Target, a PLD-like domain-containing protein from Halobacteria: MVEQAVFDNRFTERLVVEAVRRLFDADGTVYLATGYLTWSGYLAIRDKILEFLARSPDNRVVIVVSTGADQFSRLVATALWNLDFDDRIRLLTYRDGFVHPKLYLRDGPDPALVMGSANLTWDGLGKNLELAWYYEPDDPADPVFQSHLEWMLRFVTACDRVTPADLKRYVRLRKTIDTWTSKGRINLSTMLRRAVPFGRRSSSFEAPLSFDDEQ

Starting binder, a nanobody: DVQLVESGGGLVQPGGSLRLSCAASGRTSSIFHMGWFRQAPGKEREFIGAIRWVGGPTYYALSEKGRFTISRDNSKNTLYLQMNSLRPEDTAVYYCAAARGFPLTSAGDADYWGQGTLVTVSS

The predicted pose of the binder on its target:
């Protein structure tokens, strides 16, 4: 049975965080593509992530973050690095632009997605007037879900993987930048762009992937 | 656990075609992506392409566009690689791989590997 609902933190009286938390209530791979991931946003879903990963060794989380100014909290970076999930949380970054989509989905036997205006911040998840659509098809092959999943797969396969060493470097640099920014000494976005670990490409080949959706 | 067994390799002339099979058995409900890699002598394993096991899509390394087709038979838990217009530089051991949750784009993404099947393209 298909289920769907609108979440907006206000007129519907349904908080967006409730839709996002539902993604962790069944097994599979949860993808989180967001413009911003703050400490308060992470805390709003942290317990569900931990419960989800503990429920099955096959459960996975993919998180795409941007490393501009305020977009990715160093406290979240530290927390993710310390969790060491047997490589079951994959952190990705996109090297060629500003990441602004807000698409959260579970791929698995019981798929679901959330799409809308809300970032993974408490402002987006519970405070601001937002608009988010929750969609739960009754079939993993549902063409609406498939369309969103295909977009996500194209996006994450174009991203670079962030290694534990990259996270450690990011945390050190961000702490330094926060100190210097509070003293008015540097432009934050310029420093983060140069210093974000951009390692090798996220794939083992030089060319982008090609997707075949004709069948 | 999960076992992958490739078959269908052999000797083929340049310009020929060959179809590889990979039968999956064991705890296959944990597999989300399956795909093909190859390893030529003295080289690293190279990604060819993969499929999201339920419903697709199929995706390929761009260098393999047009000559190779990946398909599956869900009732047999079998993945196929159709290779056309084969060239001597396609000579390699071809490996089937499976991943439990992340998309396959590099060898490090694979949780399970087959034993490999040799394809030789020679006149």
């Amino acid at each position: 049975m298909v289920e769907q609902a609108v979440f907006d933190n206000r007129f519907t009286e349904r908080l967006v965080v409730e839709a996002v938390r539902r993604l962790f209530d069944a097994d599979g791979t949860v993808y989180l593509a967001t413009g911003y991931l703050t400490w308060s946003g992470y805390l709003a879903i942290r317990d569900k992530i931990l419960e989800f990963l503990a429920r099955s060794p096959d459960n996975r989380v993919v998180i795409v973050v941007s490393t501009g100014a305020d977009q990715f909290s160093r406290l979240v970076a530290t927390a993710l690095w310390n969790l060491d999930f047997d490589d079951r949380i994959r952190l990705l970054t996109y090297r060629d632009g500003f990441v602004h989509p807000k698409l959260y989905l579970r791929d698995g036997p019981d798929p679901a997605l959330v799409m809308g205006s809300a970032n993974l911040t408490w402002d987006g998840l519970g405070k601001n007037l937002e608009l988010a659509w929750y969609y739960e098809p009754d079939d993993p092959a549902d063409p609406v879900f498939q369309s969103h999943l295909e977009w996500m797969l194209r996006f994450v396969t174009a991203c670079d993987r962030v290694t534990p060493a990259d996270l450690k470097r990011y945390v050190r640099l961000r702490k330094t930048i926060d100190t210097w920014t509070s003293k008015g000494r540097i432009n934050l976005s310029t420093m983060l762009r140069r210093a974000v670990p951009f390692g090798r490409r996220s794939s083992s080949f030089e060319a982008p992937l090609s997707f075949d959706d004709e069948q | 656990d999960v076992q992958l067994v490739e078959s269908g390799g052999g000797l083929v002339q340049p310009g020929g075609s060959l179809r590889l099979s990979c039968a999956a058995s064991g705890r296959t409900s944990s597999i989300f992506h399956m795909g093909w890699f190859r390893q030529a002598p003295g080289k690293e394993r190279e990604f060819i392409g993969a499929i999201r096991w339920v419903g697709g899509p199929t995706y390929y390394a761009l260098s393999e566009k047009g000559r190779f087709t990946i398909s599956r038979d869900n009732s047999k838990n079998t993945l196929y690689l159709q290779m056309n217009s084969l060239r001597p530089e396609d000579t390699a051991v071809y490996y089937c791989a499976a991943a439990r949750g992340f998309p396959l784009t590099s060898a490090g993404d694979a949780d399970y590997w087959g034993q490999g099947t040799l394809v030789t393209v020679s006149s």

The site spans a target helix bearing Leu149, Leu153 and Thr157, strands bearing Arg60, Val62, Arg90 and Asp107, a loop bearing Asp58, and a C-terminal stretch around Phe211. The binder's CDR3 covers the strands and part of the helix, CDR2 meets Asp107, the helix and the C-terminal stretch, and CDR1 lies near the target's Gly28 and Asp58.

Residues are numbered sequentially along each chain, not by an antibody scheme. Every structure and outcome here is a computed view of the interface, with no experiment behind it. Each mutant is compared with its parent, the best design so far.

Q: Is the P103K mutant expected to bind the target less well than the parent?

A: Yes, it is predicted to bind much less well. Pro103 in CDR3 rests against the target's Leu153, and with lysine the binder cannot be placed reliably. A long, charged side chain probably suits this nonpolar spot poorly.

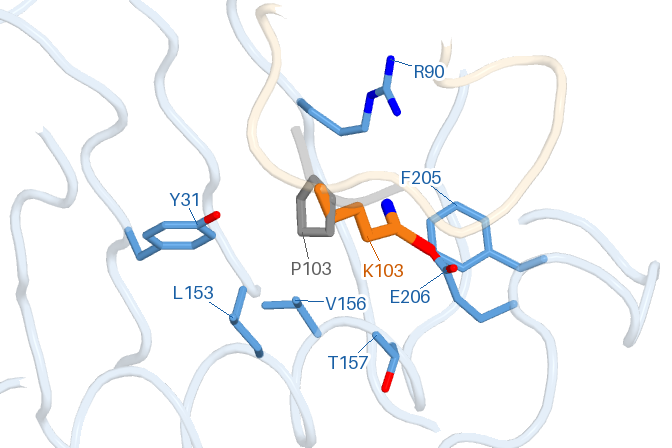
P103K near the target's Tyr31, Leu153 and Val156, with the old side chain gray, the new one orange and target residues blue. Each close-up shows one of several predicted models, with close polar atoms joined by dashes; the text goes by what most predictions agree on, which may be fewer bonds.

Q: In what direction, if any, would F32R move predicted binding?

A: Upward, so this mutant becomes the parent. Phe32 in CDR1 lies against the target's Gly28 and Gly108, whereas arginine only grazes Gly28. These contacts do not explain the gain.

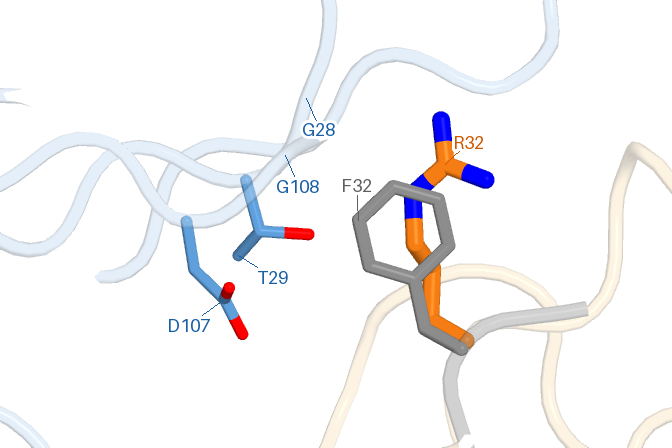
F32R beside the target's Gly28, Thr29, Asp107 and Gly108.

Q: Is it true that H33V/P103F would leave computed binding unaffected?

A: No, predicted binding drops sharply. In the parent, His33 of CDR1 brushes the target's Tyr31, and Pro103 nestles against the target's Tyr31 and Leu153. The mutant yields no convincing complex. Phenylalanine may be too bulky for the proline's place, but either swap could be responsible.

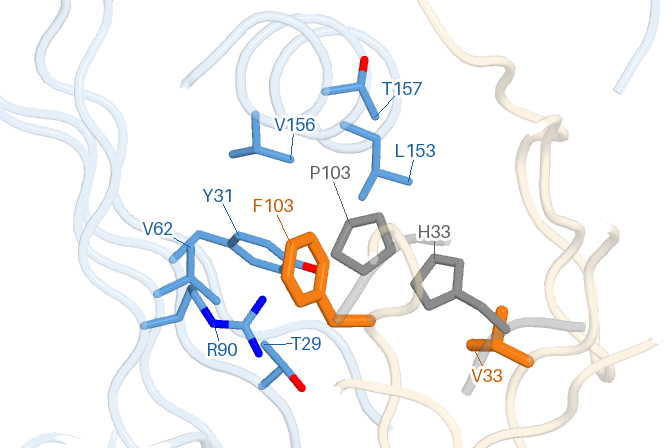
H33V/P103F with the target's Thr29, Tyr31, Leu153 and Val156.

Q: Does G55E/P103L compromise modelled recognition of the target?

A: Yes, modelled recognition is badly compromised, and no dependable arrangement emerges. Gly55 in CDR2 has a backbone hydrogen bond to the target's Gln146 in the parent, which glutamate might disturb. Leucine keeps position 103 nonpolar but gives up proline's rigid ring. The two effects cannot be separated, although all three mutants lacking Pro103 fare poorly.

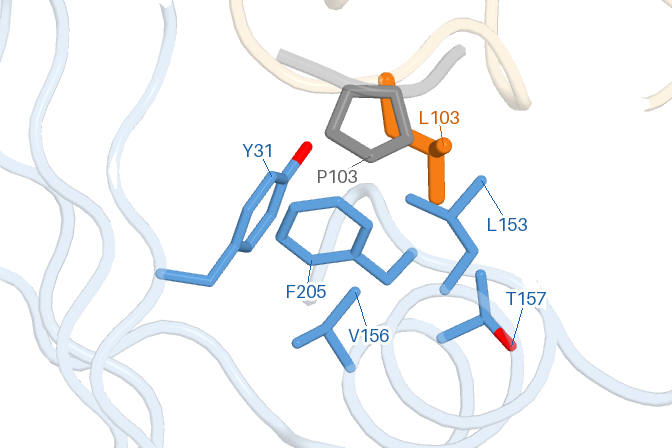
P103L among the target's Tyr31, Leu153, Val156 and Thr157.

Q: Is the T105V mutant expected to bind less well than the parent?

A: No, comparable binding is predicted, and the parent stays. Thr105 in CDR3 touches the target's Thr157 and Phe205, and the similarly sized valine keeps the Thr157 contact. The binder's hydroxyl therefore seems dispensable here.

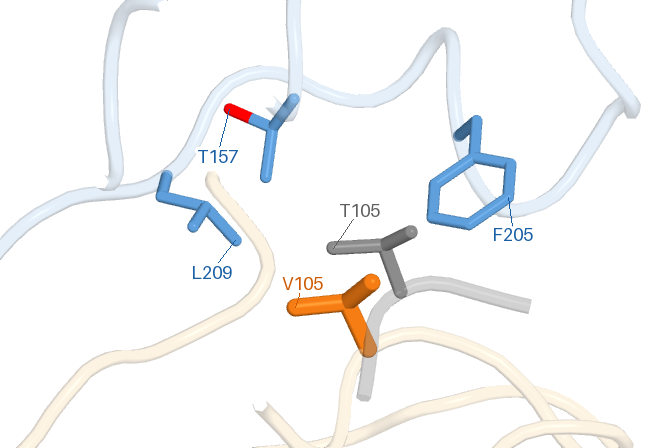
T105V near the target's Thr157, Phe205 and Leu209.

Q: Which way, if at all, would Y59I move predicted binding?

A: Downward. Tyr59 in CDR2 leans on the target's Phe211, while isoleucine instead meets the target's helix at Glu150, Leu153, Arg154 and Thr157. The binder shifts, and its Phe47 and Pro57 lose contacts with the C-terminal stretch. The new contacts apparently fail to make up for the old.

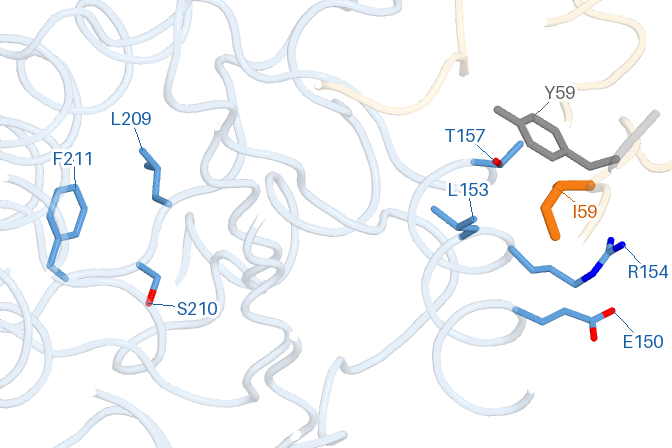
Y59I with the target's Glu150, Leu153, Arg154, Thr157 and Phe211.

Q: Is it true that Y59H/F102I would make no difference to modelled binding?

A: No, binding is expected to fall steeply. Tyr59 meets the target's Phe211, and Phe102 in CDR3 sits among the target's Arg60, Val62, Arg88 and Arg90. The mutant has no trustworthy placement. An aromatic face can lie along arginine side chains in a way isoleucine cannot, so losing Phe102 is a plausible cause, but the histidine may share the blame.

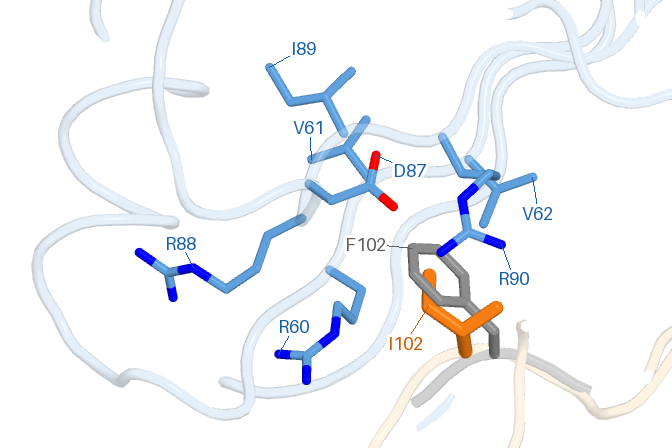
F102I among the target's Arg60, Val62, Arg88 and Arg90.

Q: Does Y59L compromise predicted recognition?

A: Yes, predicted recognition suffers. Leucine retains the tyrosine's contact with the target's Phe211 and adds Thr157 and Leu209, but the binder's Val54 and Gly55 let go of the target's Pro140 and Gln146. With both aliphatic replacements falling short, tyrosine's flat ring or its hydroxyl may help seat CDR2.

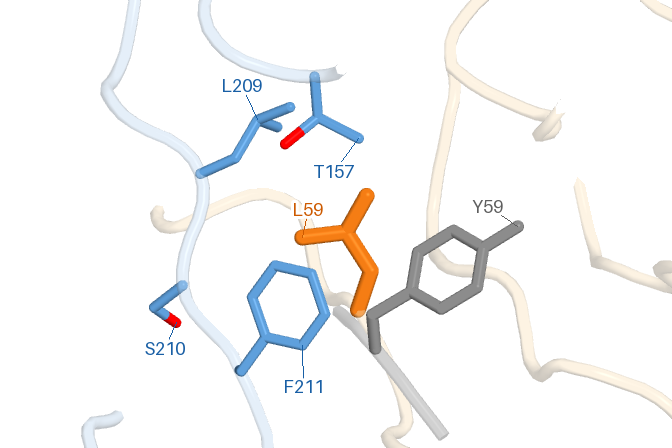
Y59L beside the target's Thr157, Leu209 and Phe211.

Q: Is the R52F mutant expected to bind less well than the parent?

A: Yes, a large loss is predicted. Arg52 in CDR2 forms a salt bridge with the target's Asp107, lies against Leu149 and donates a hydrogen bond to the backbone of Pro140. With phenylalanine, no credible complex appears. The ring can supply neither the charge nor the hydrogen bond, which likely accounts for the loss.

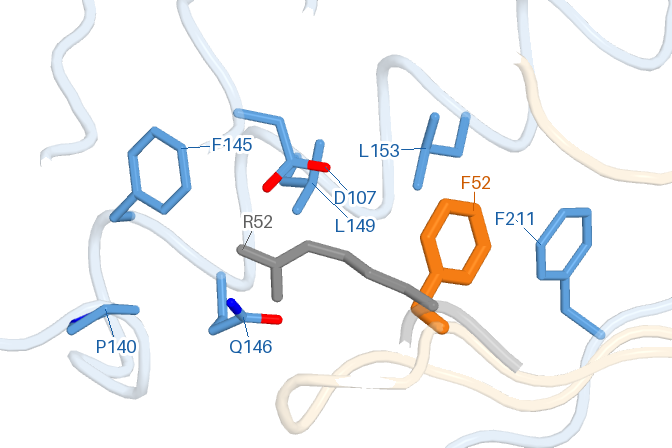
R52F near the target's Asp107, Pro140 and Leu149.

Q: In what direction, if any, would G101Q move computed binding?

A: Upward, giving a new parent that carries F32R/G101Q. Gly101 in CDR3 offers a backbone hydrogen bond to the target's Thr29, whereas glutamine reaches the target's Asp58 and Arg60. The binder also resettles: its Phe47 trades the target's Leu209 for Thr157, its Pro57 gains Leu149 and Glu150 on the helix, and its Arg52 loses some packing. Filling the space beside Asp58 probably helps, though the shift may contribute too.

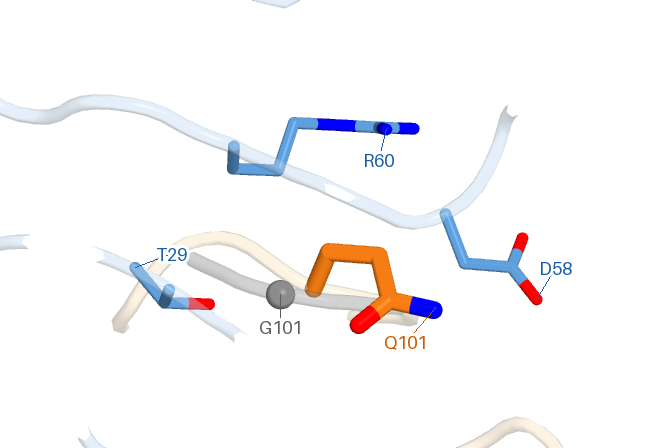
G101Q with the target's Thr29, Asp58 and Arg60.

Q: Is it true that T105Y would leave predicted binding unchanged?

A: No, computed binding drops a long way. Thr105 now rests on the target's Val156 and Thr157. Tyrosine keeps Thr157 but exchanges Val156 for Leu92, and the binder's Phe102 loses touch with the target's Asp87. Since valine is tolerated in an earlier parent, size is the likely problem.

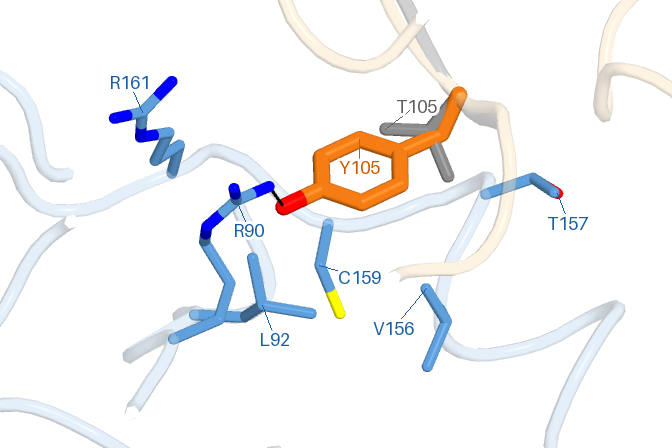
T105Y near the target's Leu92, Val156 and Thr157.

Q: Does P57A compromise modelled recognition of the target?

A: No, modelled recognition is essentially unaffected, and the parent stays. Pro57 in CDR2 touches the target's Leu149 and Glu150, while alanine keeps only Glu150. New contacts may compensate: the binder's Thr58 and Tyr59 reach the target's Arg154, and its Arg100 forms a salt bridge with the target's Asp58.

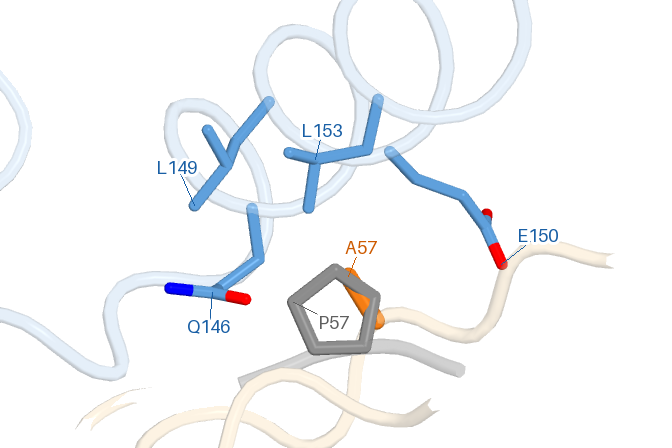
P57A beside the target's Leu149, Glu150 and Leu153.

Q: Is the R32N/Q101G mutant expected to bind less well than the parent?

A: Yes, predicted binding declines. Asparagine, like Arg32, only skims the target's Thr29 and Asp107. Glycine regains its backbone bond to the target's Thr29 but gives up glutamine's packing against Asp58 and Arg60, and the binder shifts. Reversing a helpful swap probably costs something, though the asparagine's share is unknown.

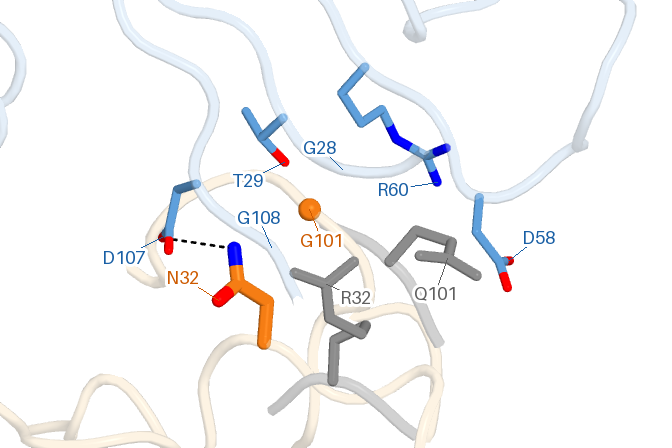
R32N/Q101G with the target's Thr29, Asp58, Arg60 and Asp107.

Q: Which way, if at all, would P57H move predicted binding?

A: Steeply downward. Pro57 sits against the target's Leu149 and Glu150, and with histidine the binder's position becomes uncertain. Given that alanine is tolerated, the space against this helix seems to admit only small side chains.

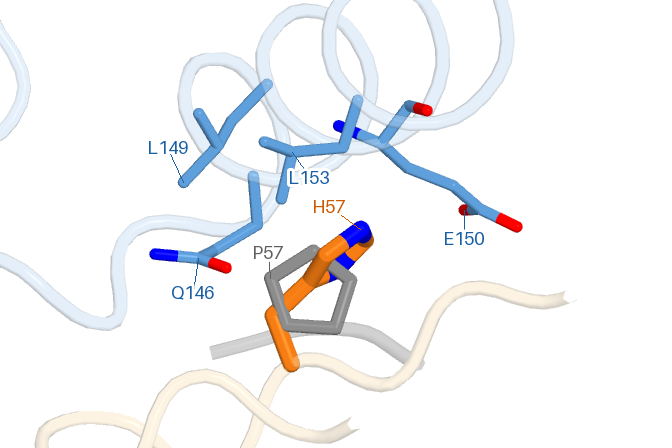
P57H near the target's Gln146, Leu149, Glu150 and Leu153.

Q: Is it true that G56H/Q101Y would leave computed binding unaffected?

A: No, predicted binding rises, and both swaps pass into the new parent. Position 56 in CDR2 just grazes the target's Gln146, whether glycine or histidine. Tyr101 keeps glutamine's packing against the target's Asp58 and Arg60 and adds a hydrogen bond to Asp58, while the binder's Arg32 gains one to that residue's backbone. The contacts point to tyrosine as the likelier contributor, but this mutant does not separate the two swaps.

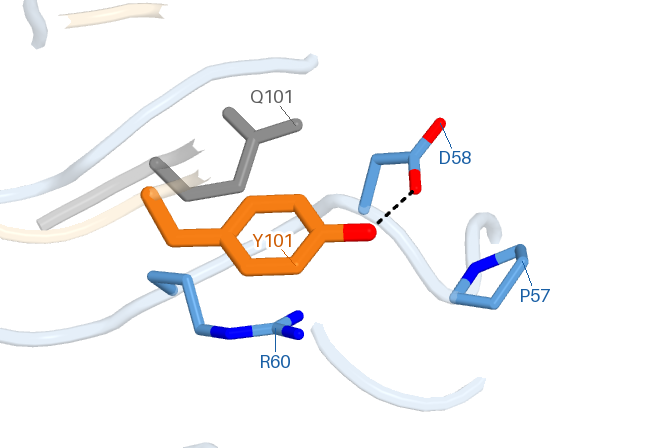
Q101Y beside the target's Pro57, Asp58 and Arg60.

Q: Does Y101G compromise predicted recognition?

A: Yes, predicted recognition is compromised. Tyrosine's hydrogen bond and packing disappear, leaving glycine in faint contact with the target's Thr29 and Arg60. The binder's Phe47 and Pro103 also lose helix contacts. Because His56 is still present, this mutant supports a role for the side chain at 101 itself.

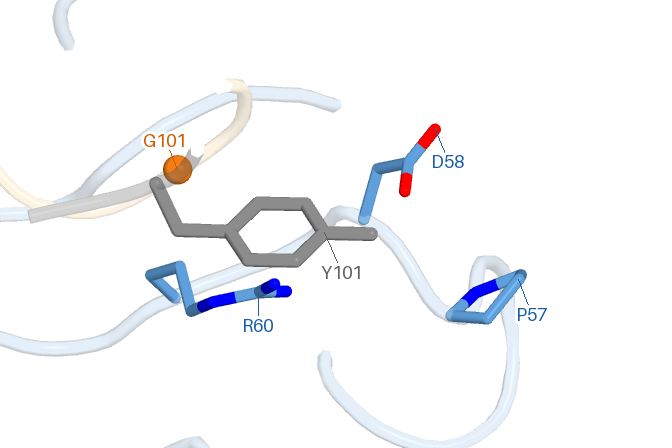
Y101G beside the target's Pro57, Asp58 and Arg60.

Q: Is the R32S mutant expected to bind less well than the parent?

A: Yes, it is predicted to bind far less well. In this parent, Arg32 makes hydrogen bonds to the target's Thr29 and the backbone of Asp58, and the serine mutant finds no reliable fit. Serine is probably too short to span that gap, so polarity alone does not seem enough.

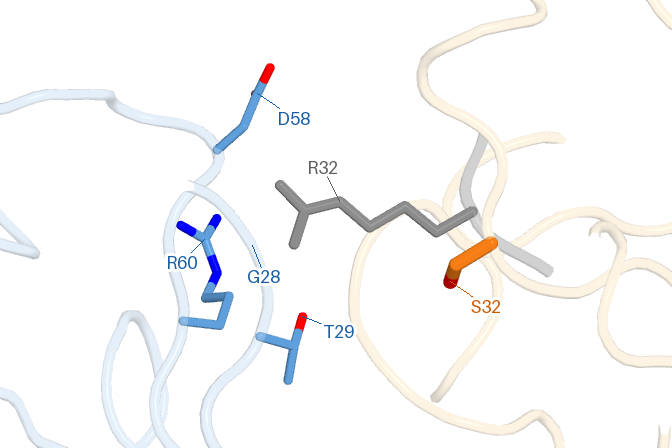
R32S near the target's Gly28, Thr29, Asp58 and Arg60.

The best design overall carries F32R/G56H/G101Y: DVQLVESGGGLVQPGGSLRLSCAASGRTSSIRHMGWFRQAPGKEREFIGAIRWVGHPTYYALSEKGRFTISRDNSKNTLYLQMNSLRPEDTAVYYCAAARYFPLTSAGDADYWGQGTLVTVSS

It is predicted to bind far better than the starting nanobody, although its modelled interface carries only moderate confidence.

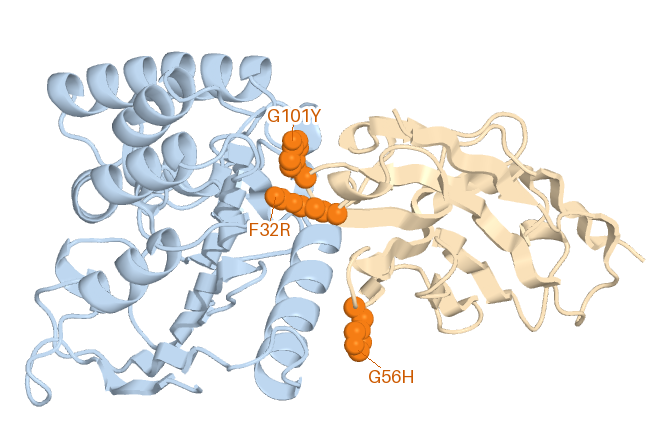
The whole final complex, with the target pale blue, the binder pale orange and the side chains of F32R/G56H/G101Y as orange spheres.

The predictions favor a binder that engages the target's Asp58 loop with long side chains able to donate hydrogen bonds: arginine at 32 and tyrosine at 101, where glutamine also beats glycine. They favor keeping the binder's Arg52 opposite the target's Asp107, compact Pro103 against the target's Tyr31, Leu153 and Val156, and Tyr59 along the helix. Aromatic Phe102 among the target's arginines also looks worth keeping, though it is never swapped alone. The binder's Asp109 pairs with the target's Arg90 and Arg161 but is untested, and His56 has no demonstrated benefit of its own.

Binder positions 57 and 105 appear to need small side chains, with alanine and valine respectively tolerated. The predictions disfavor bulky rings at those two positions, replacing Pro103, removing the charge at 52, aliphatic residues at 59, and cutting back to serine at 32 or glycine at 101.